The target is a hemerythrin-like domain-containing protein from Sphingobium.

Target sequence: MDLDELRRQHAEIGLTARALERAVAEEYQPEGVARLRWQLARQLLTHVALEDRIFYPTLKRSPEASTRDHATALEKELGALGERFRAYMTDWSDMRIGREWPAFCVETRLILDMLMERVGREDRLFDTLSQRRGIDRSPAARSA

Starting binder sequence: MDKKIKKKIKDFFSKTDIFEDIEIYLIKSDSKLDKKQKDKMQKKLVKLYFKGYEKLLKELRKLN

A model of the two together, with the target as the first chain:
């Protein structure tokens, strides 16, 4: 299991999410909203597929019951976010975004907040797993 | 097995770039489709994209 790869994916998702967050802070729809949305979709769906098929199944086979229980709970919560994101992408066509920009901005901020909360919870789990395996994943500022 | 799973996921997203399909064929093309027709086709493409993703996830489960 490559925790560094998963952390890198979280960083990339975070950058795209911040760019989209800035875009929906504008009073009028800026250029590039569709590009950012589909970039985020590709990044998120790739990440979710890897977690669901490799990461979480591996943790659910851990000899430690607390790790198995935490992985099971987190998997269920994050699955619901995945379905919410799918509905978000399906319900908001380009025509509707242009017609209902303020409502789109509200919905986008809500789903980005949920997404970043999930990323934060997974980062804390990665930190716990790294410490148990003797891997120190302190902030990059410690690197010389 | 993990490498096979990663490859299938990567292949799916490299083959199914829905944004490029929407941008090239529906938004930027000088087609005869009006805005409502383009919107209807976009909705179809998005639905097919997510159906394909669901099929990918089901196939990946069989690789356990």
């Amino acid at each position: 299991m490559d925790l560094d790869e998963l952390r890198r994916q979280h960083a990339e998702i975070g950058l795209t999410a911040r760019a989209l967050e800035r875009a929906v802070a504008e009073e009028y729809q800026p250029e590039g909203v569709a590009r950012l949305r589909w970039q985020l979709a590709r990044q998120l769906l790739t990440h979710v597929a890897l977690e669901d098929r490799i990461f979480y199944p591996t943790l659910k086979r851990s000899p430690e019951a607390s790790t198995r229980d935490h992985a099971t709970a987190l998997e269920k919560e994050l699955g619901a976010l995945g379905e919410r994101f799918r509905a978000y992408m399906t319900d908001w066509s380009d025509m509707r975004i242009g017609r209902e920009w303020p409502a789109f901005c509200v919905e986008t901020r809500l789903i980005l907040d949920m997404l970043m909360e999930r990323v934060g919870r997974e980062d804390r789990l990665f930190d716990t797993l790294s410490q148990r395996r003797g891997i120190d994943r302190s902030p990059a500022a410690r690197s010389a | 097995m993990d490498k096979k799973i990663k490859k299938k996921i990567k292949d799916f997203f490299s083959k199914t770039d829905i944004f490029e399909d929407i941008e090239i064929y529906l938004i930027k093309s000088d087609s005869k489709l009006d805005k409502k027709q383009k919107d209807k086709m976009q909705k179809k493409l998005v639905k097919l994209y997510f159906k394909g993703y669901e099929k990918l996830l089901k196939e990946l489960r069989k690789l356990n």

All structures and binding effects described here are computed predictions, not experimental measurements.

## Variant 1: D2E

D2E, near the start of the binder's first helix, gives a better predicted binder. Glu2 lies against target Ile54, as Asp2 did. Elsewhere, binder Ile5 gains contact with target Arg53, and binder Gln42 gains a hydrogen bond to target Asp94. Since the edit keeps the charge and only lengthens the side chain, the benefit may be indirect. This variant becomes the running best.

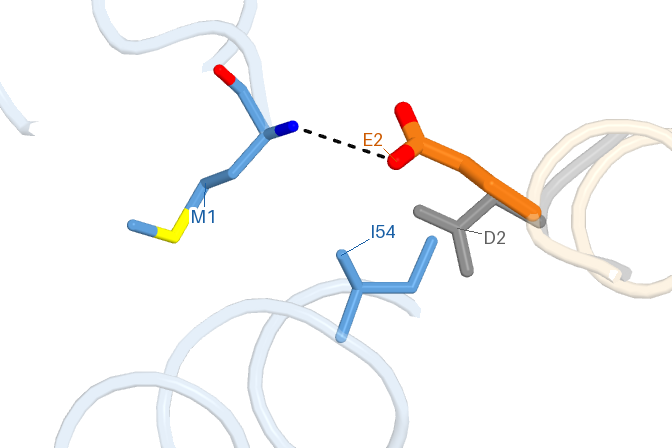
D2E beside target Met1 and Ile54, with the old side chain in gray, the new one in orange and target residues in blue. Throughout, dashed lines are the polar contacts of just the one model drawn; a bond that most other predictions lack is treated as absent in the text.

## Variant 2: F50L

With F50L in the second helix, predicted binding is far weaker. In the running best, Phe50 rests against target Leu45, Phe85, Arg86 and Met89; with leucine, the binder cannot be placed reliably. This largely nonpolar patch may need the breadth of an aromatic ring, so Phe50 stays.

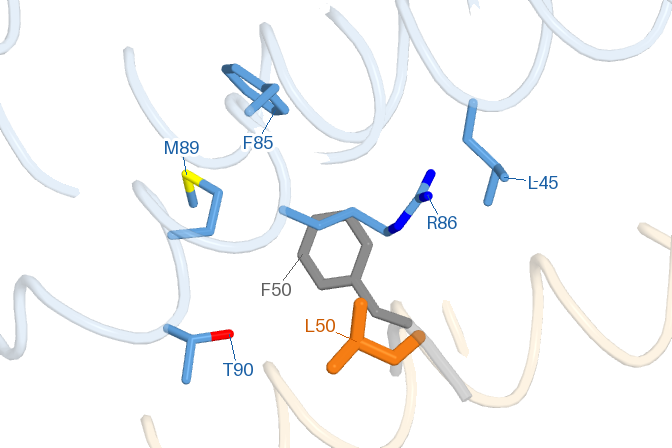
F50L with target Leu45, Phe85, Arg86, Met89 and Thr90.

## Variant 3: F13Q

F13Q, in the first helix, is expected to enhance affinity. Phe13 lies against target Arg42, Leu45 and Thr46, whereas Gln13 hydrogen-bonds to Thr46, whose hydroxyl may be better served by a polar partner. Other contacts shift too: binder Glu23 and Ile27 replace Lys28 against target Asp94, and binder Lys6 leaves target Ile54. The running best now carries D2E and F13Q.

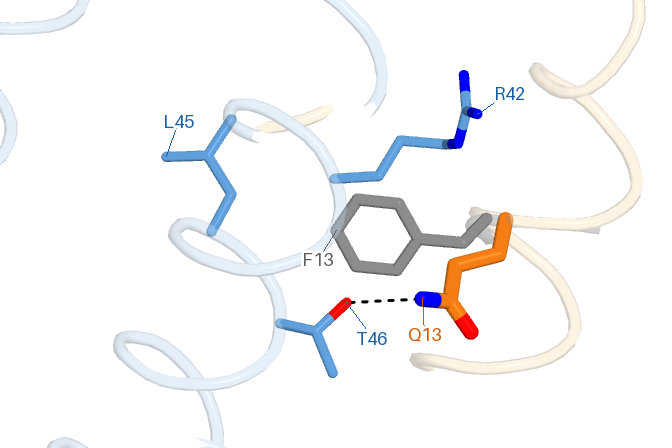
F13Q next to target Arg42, Leu45 and Thr46.

## Variant 4: E20L

The first-helix edit E20L makes a much poorer predicted binder. Glu20 touches target Arg35 and Trp38 and forms salt bridges with Arg35 and Arg42. Leucine keeps only the Trp38 contact. Lost charge pairing is the likely cause, and a new salt bridge from binder Asp17 to target Arg42 does not make up for it.

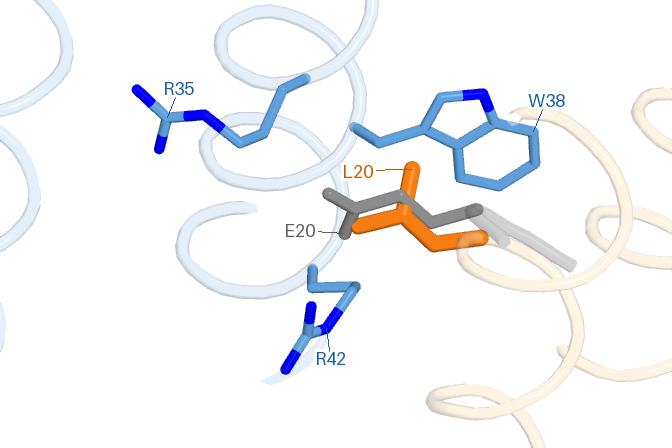
E20L among target Arg35, Trp38 and Arg42.

## Variant 5: F50Y

Predicted binding is weaker with F50Y than with the running best. Tyrosine preserves the ring's contacts with target Leu45 and Arg86 but loses Met89. The added hydroxyl may keep the ring from settling against that nonpolar side chain, and the edit is dropped.

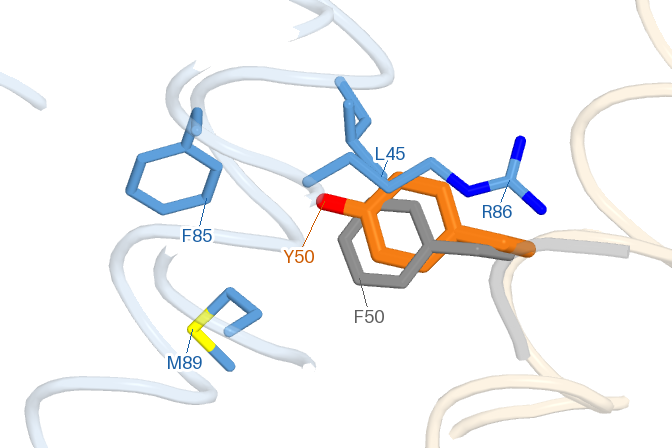
F50Y with target Leu45, Phe85, Arg86 and Met89.

## Variant 6: I5A

I5A, early in the first helix, is expected to reduce affinity. Ile5 reaches target Arg53 and Ile54, while alanine reaches only Ile54 and is probably too small to cover this surface. Farther along, binder Tyr25 gains a hydrogen bond to target Arg35, and binder Lys28 replaces Glu23 and Ile27 at target Asp94. Ile5 stays.

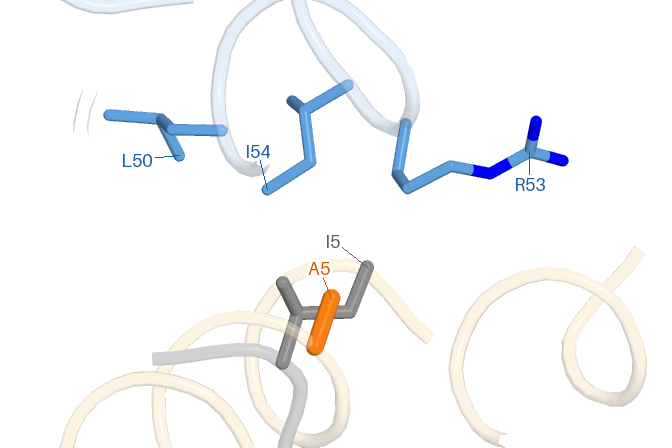
I5A beside target Leu50, Arg53 and Ile54.

## Variant 7: Y53F

Y53F, in the second helix, leaves predicted binding about the same. Removing the hydroxyl removes a hydrogen bond to the backbone of target Leu45, but the ring still sits on Leu45 and Ala49, suggesting that packing is its main contribution. The salt bridge from binder Glu54 to target Arg86 also disappears, while binder Lys47 meets target Thr90. The running best keeps Tyr53.

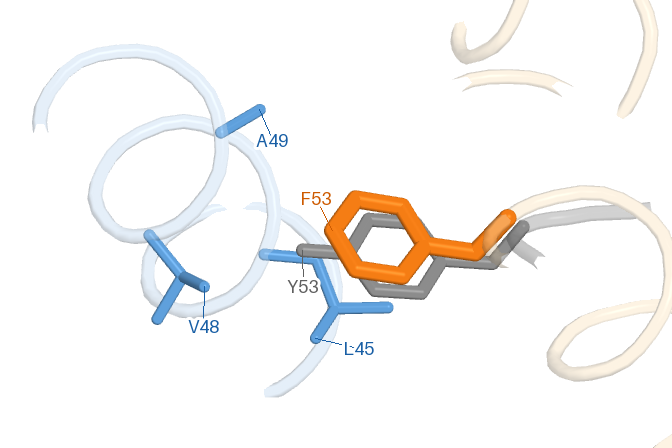
Y53F near target Leu45, Val48 and Ala49.

## Variant 8: Q42Y

The variant with Q42Y in the second helix is a poorer predicted binder. Gln42 fits against target Ser93 and Asp94 and hydrogen-bonds to the Asp94 backbone. Tyrosine instead bonds to the backbone of target Met89 and Trp92 and touches Trp92 and Ser93. Binder Glu23 and Ile27 also give way to Lys28 at target Asp94. The new contacts appear to be an inadequate substitute for the glutamine's arrangement.

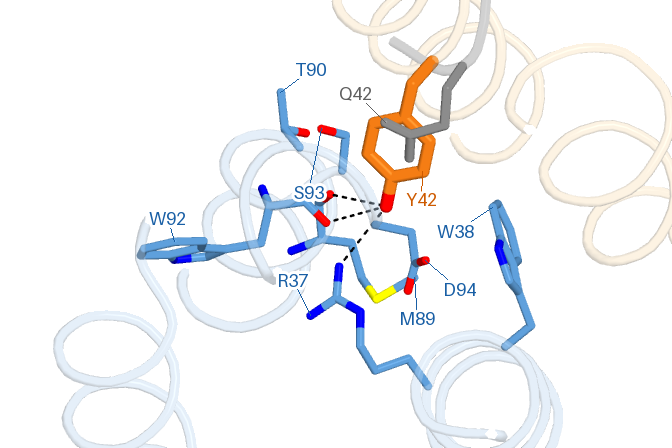
Q42Y with target residues including Met89, Trp92, Ser93 and Asp94.

## Variant 9: I27V

I27V, in the first helix, weakens predicted binding. Ile27 rests on target Asp94, whereas the shorter valine only grazes Asp94 and Ala34, and binder Glu23 loses its contact with that aspartate. Reach seems to matter here, even though binder Asp17 and Tyr49 gain contacts with target Arg42.

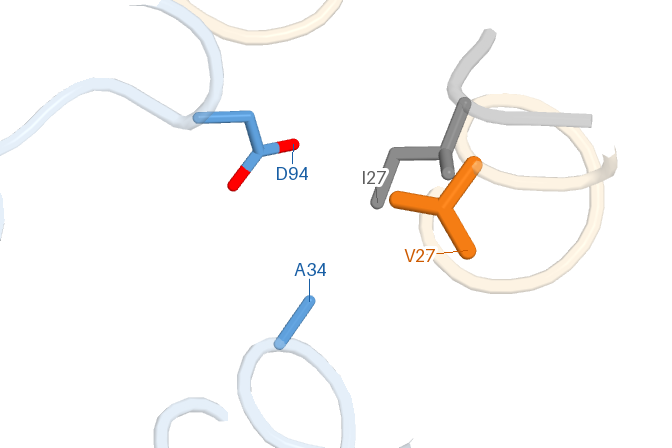
I27V with target Ala34 and Asp94.

## Variant 10: E20Y

E20Y is expected to reduce affinity sharply. Like leucine at this position, tyrosine touches target Trp38 but gives up the glutamate's salt bridges to Arg35 and Arg42. Binder Glu23, Ile24 and Ile27 lose contacts as well. The similar outcomes for aliphatic and aromatic replacements point to the negative charge as the important feature.

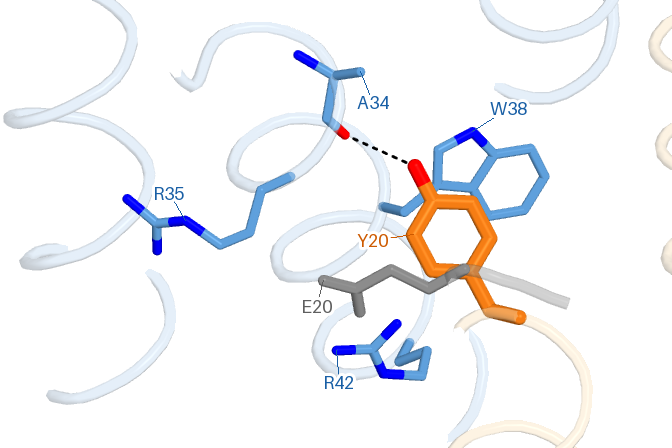
E20Y among target Ala34, Arg35, Trp38 and Arg42.

## Variant 11: R61K

R61K, near the binder's C-terminus, yields a poorer predicted binder. Both arginine and lysine are positively charged and make only marginal contact with target Arg53. The contacts do not explain the result, and Arg61 is retained.

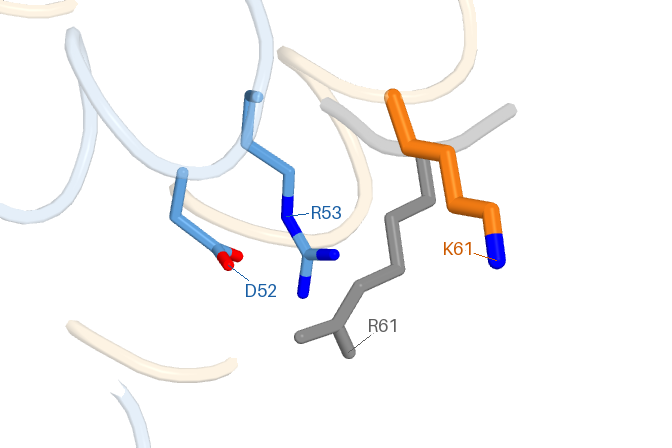
R61K near target Asp52 and Arg53.

## Variant 12: F50P

Predicted binding is much weaker with F50P. Phe50 covers target Leu45, Arg86 and Met89, but the proline variant has no dependable bound model. Proline removes the aromatic ring and lacks the backbone NH needed for helical hydrogen bonding, so it may disturb both the packing and the second helix.

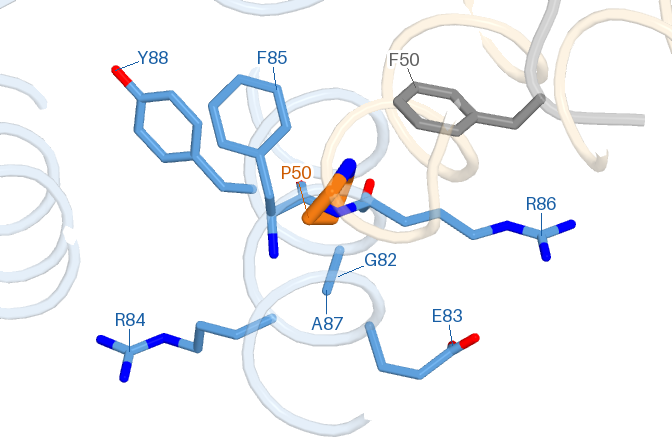
F50P laid onto the earlier design's pose, beside target Gly82 through Tyr88.

## Variant 13: I5V

I5V is expected to leave affinity essentially unchanged. Valine keeps the isoleucine's contacts with target Arg53 and Ile54, suggesting that a smaller branched, nonpolar side chain suffices. Binder Met1 also meets those residues, while binder Glu2, Lys6 and Gln13 lose contacts, including the hydrogen bond to target Thr46. The edit is not carried forward.

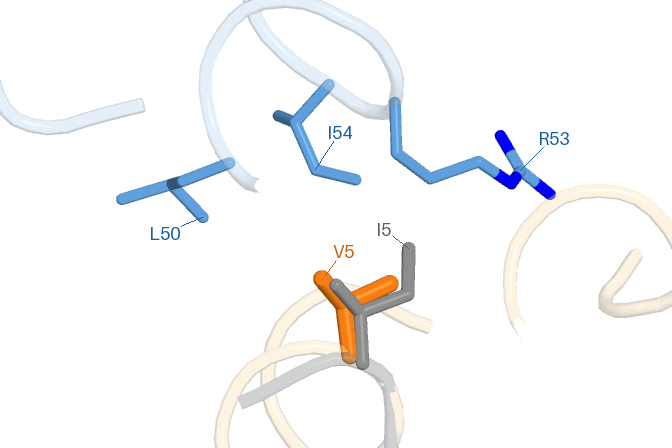
I5V beside target Leu50, Arg53 and Ile54.

## Variant 14: L57Q

With L57Q, late in the second helix, predicted binding is comparable to that of the running best. Leu57 touches target Ala49, while glutamine finds no consistent partner on the target. That contact therefore seems to contribute little, though the running best keeps its leucine.

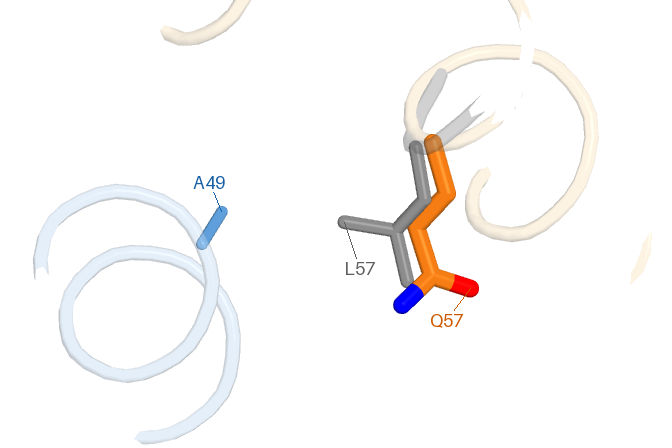
L57Q with target Ala49.

## Variant 15: Q42L

Q42L produces a far poorer predicted binder. Leucine still touches target Asp94, but it loses Ser93 and cannot make the glutamine's hydrogen bond to the Asp94 backbone. Binder Glu23 and Ile27 again leave target Asp94. Together with Q42Y, this suggests that the site favors a precisely placed polar group.

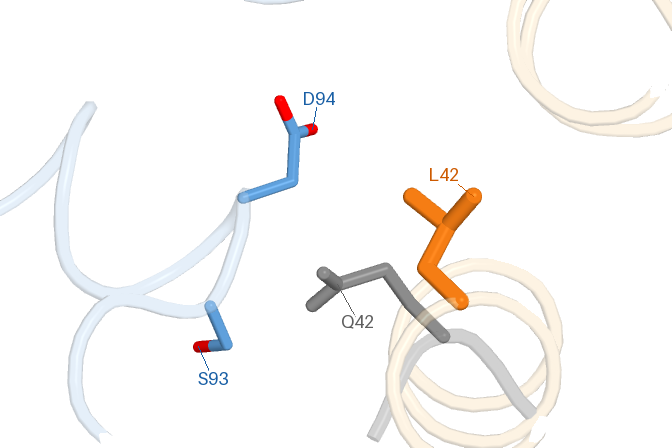
Q42L next to target Ser93 and Asp94.

## Variant 16: Y49R

Y49R, in the second helix, is expected to reduce affinity greatly. Tyr49 lies against target Trp38 and Leu45; with arginine, no reliable bound arrangement emerges. Plausible reasons are the loss of aromatic packing and the arrival of a positive charge near target Arg42.

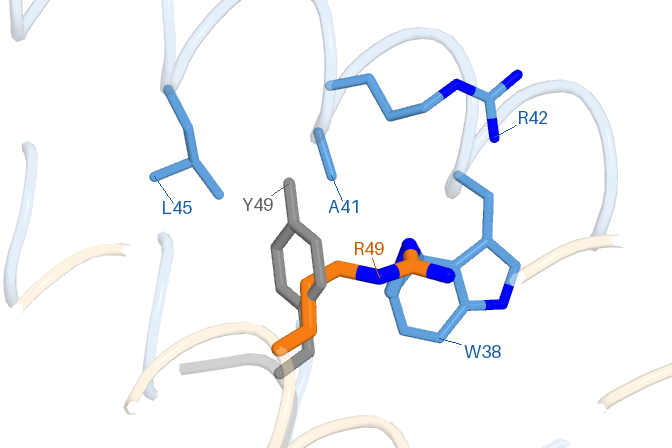
Y49R with target Trp38, Ala41, Arg42 and Leu45.

## Variant 17: I5D

I5D makes predicted binding far weaker. Aspartate keeps contact with target Arg53 and even forms a salt bridge to it, but loses Ile54. Alongside the alanine and valine variants, this suggests that nonpolar coverage of both target residues is worth more than a charge pair, perhaps because stripping water from a carboxylate is costly.

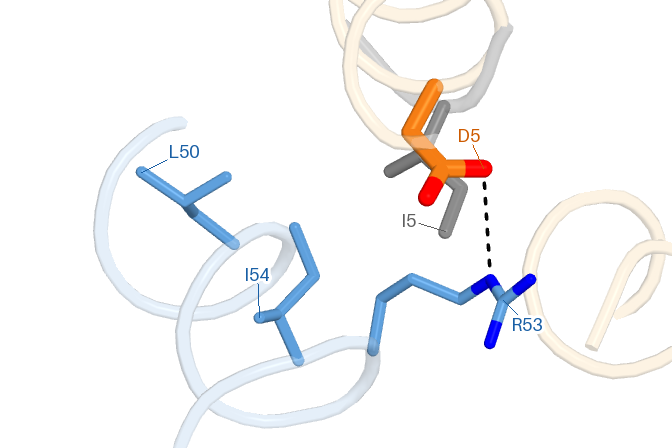
I5D beside target Leu50, Arg53 and Ile54.

## Variant 18: I9N

The variant carrying I9N in the first helix is a much poorer predicted binder. Ile9 nestles among target Thr46, Ala49 and Leu50, whereas the asparagine variant cannot be positioned with confidence. A polar amide probably suits this mostly nonpolar patch poorly, and the edit is dropped.

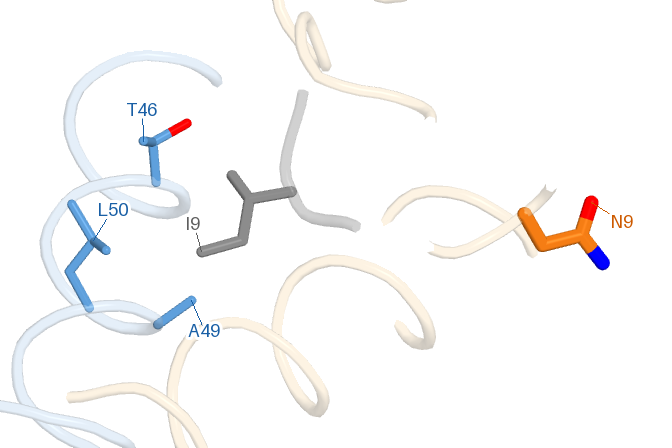
I9N laid onto the earlier design's pose, with target Thr46, Ala49 and Leu50.

## Final design

The best design overall is variant 3, which carries D2E and F13Q. It is a better predicted binder than the starting design, and its interface is modelled with confidence.

Final binder sequence: MEKKIKKKIKDFQSKTDIFEDIEIYLIKSDSKLDKKQKDKMQKKLVKLYFKGYEKLLKELRKLN

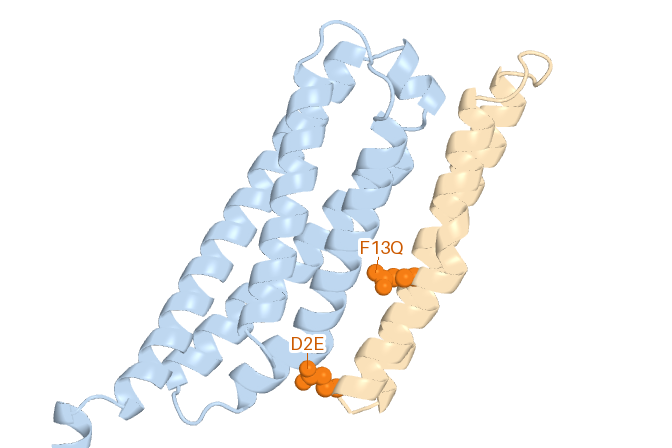
The whole final complex, with the target in pale blue, the binder in pale orange and the side chains changed by D2E and F13Q as orange spheres.

## What this target wants from a binder

The predictions favor nonpolar packing along the target surface from Trp38 to Ile54 and across to Met89. On the binder, that means isoleucine or valine at position 5, isoleucine at 9, and the aromatic rings of Tyr49 and Phe50. Position 53 accepts either tyrosine or phenylalanine, and position 57 tolerates glutamine.

Around this core, the predictions favor specific polar partners: binder Glu20 for target Arg35 and Arg42, and binder Gln42 for the backbone of target Asp94, with binder Ile27 long enough to reach that same aspartate. In the binder, glutamine is also preferred to phenylalanine at 13, opposite target Thr46. Glutamate at 2 and arginine at 61 are favored for less clear reasons.

The changes to avoid, according to the predictions, are removing the charge at binder position 20, putting leucine or tyrosine at 42, shortening 27, and replacing Phe50 with leucine, proline or even tyrosine. The core also disfavors alanine or aspartate at 5, asparagine at 9 and arginine at 49.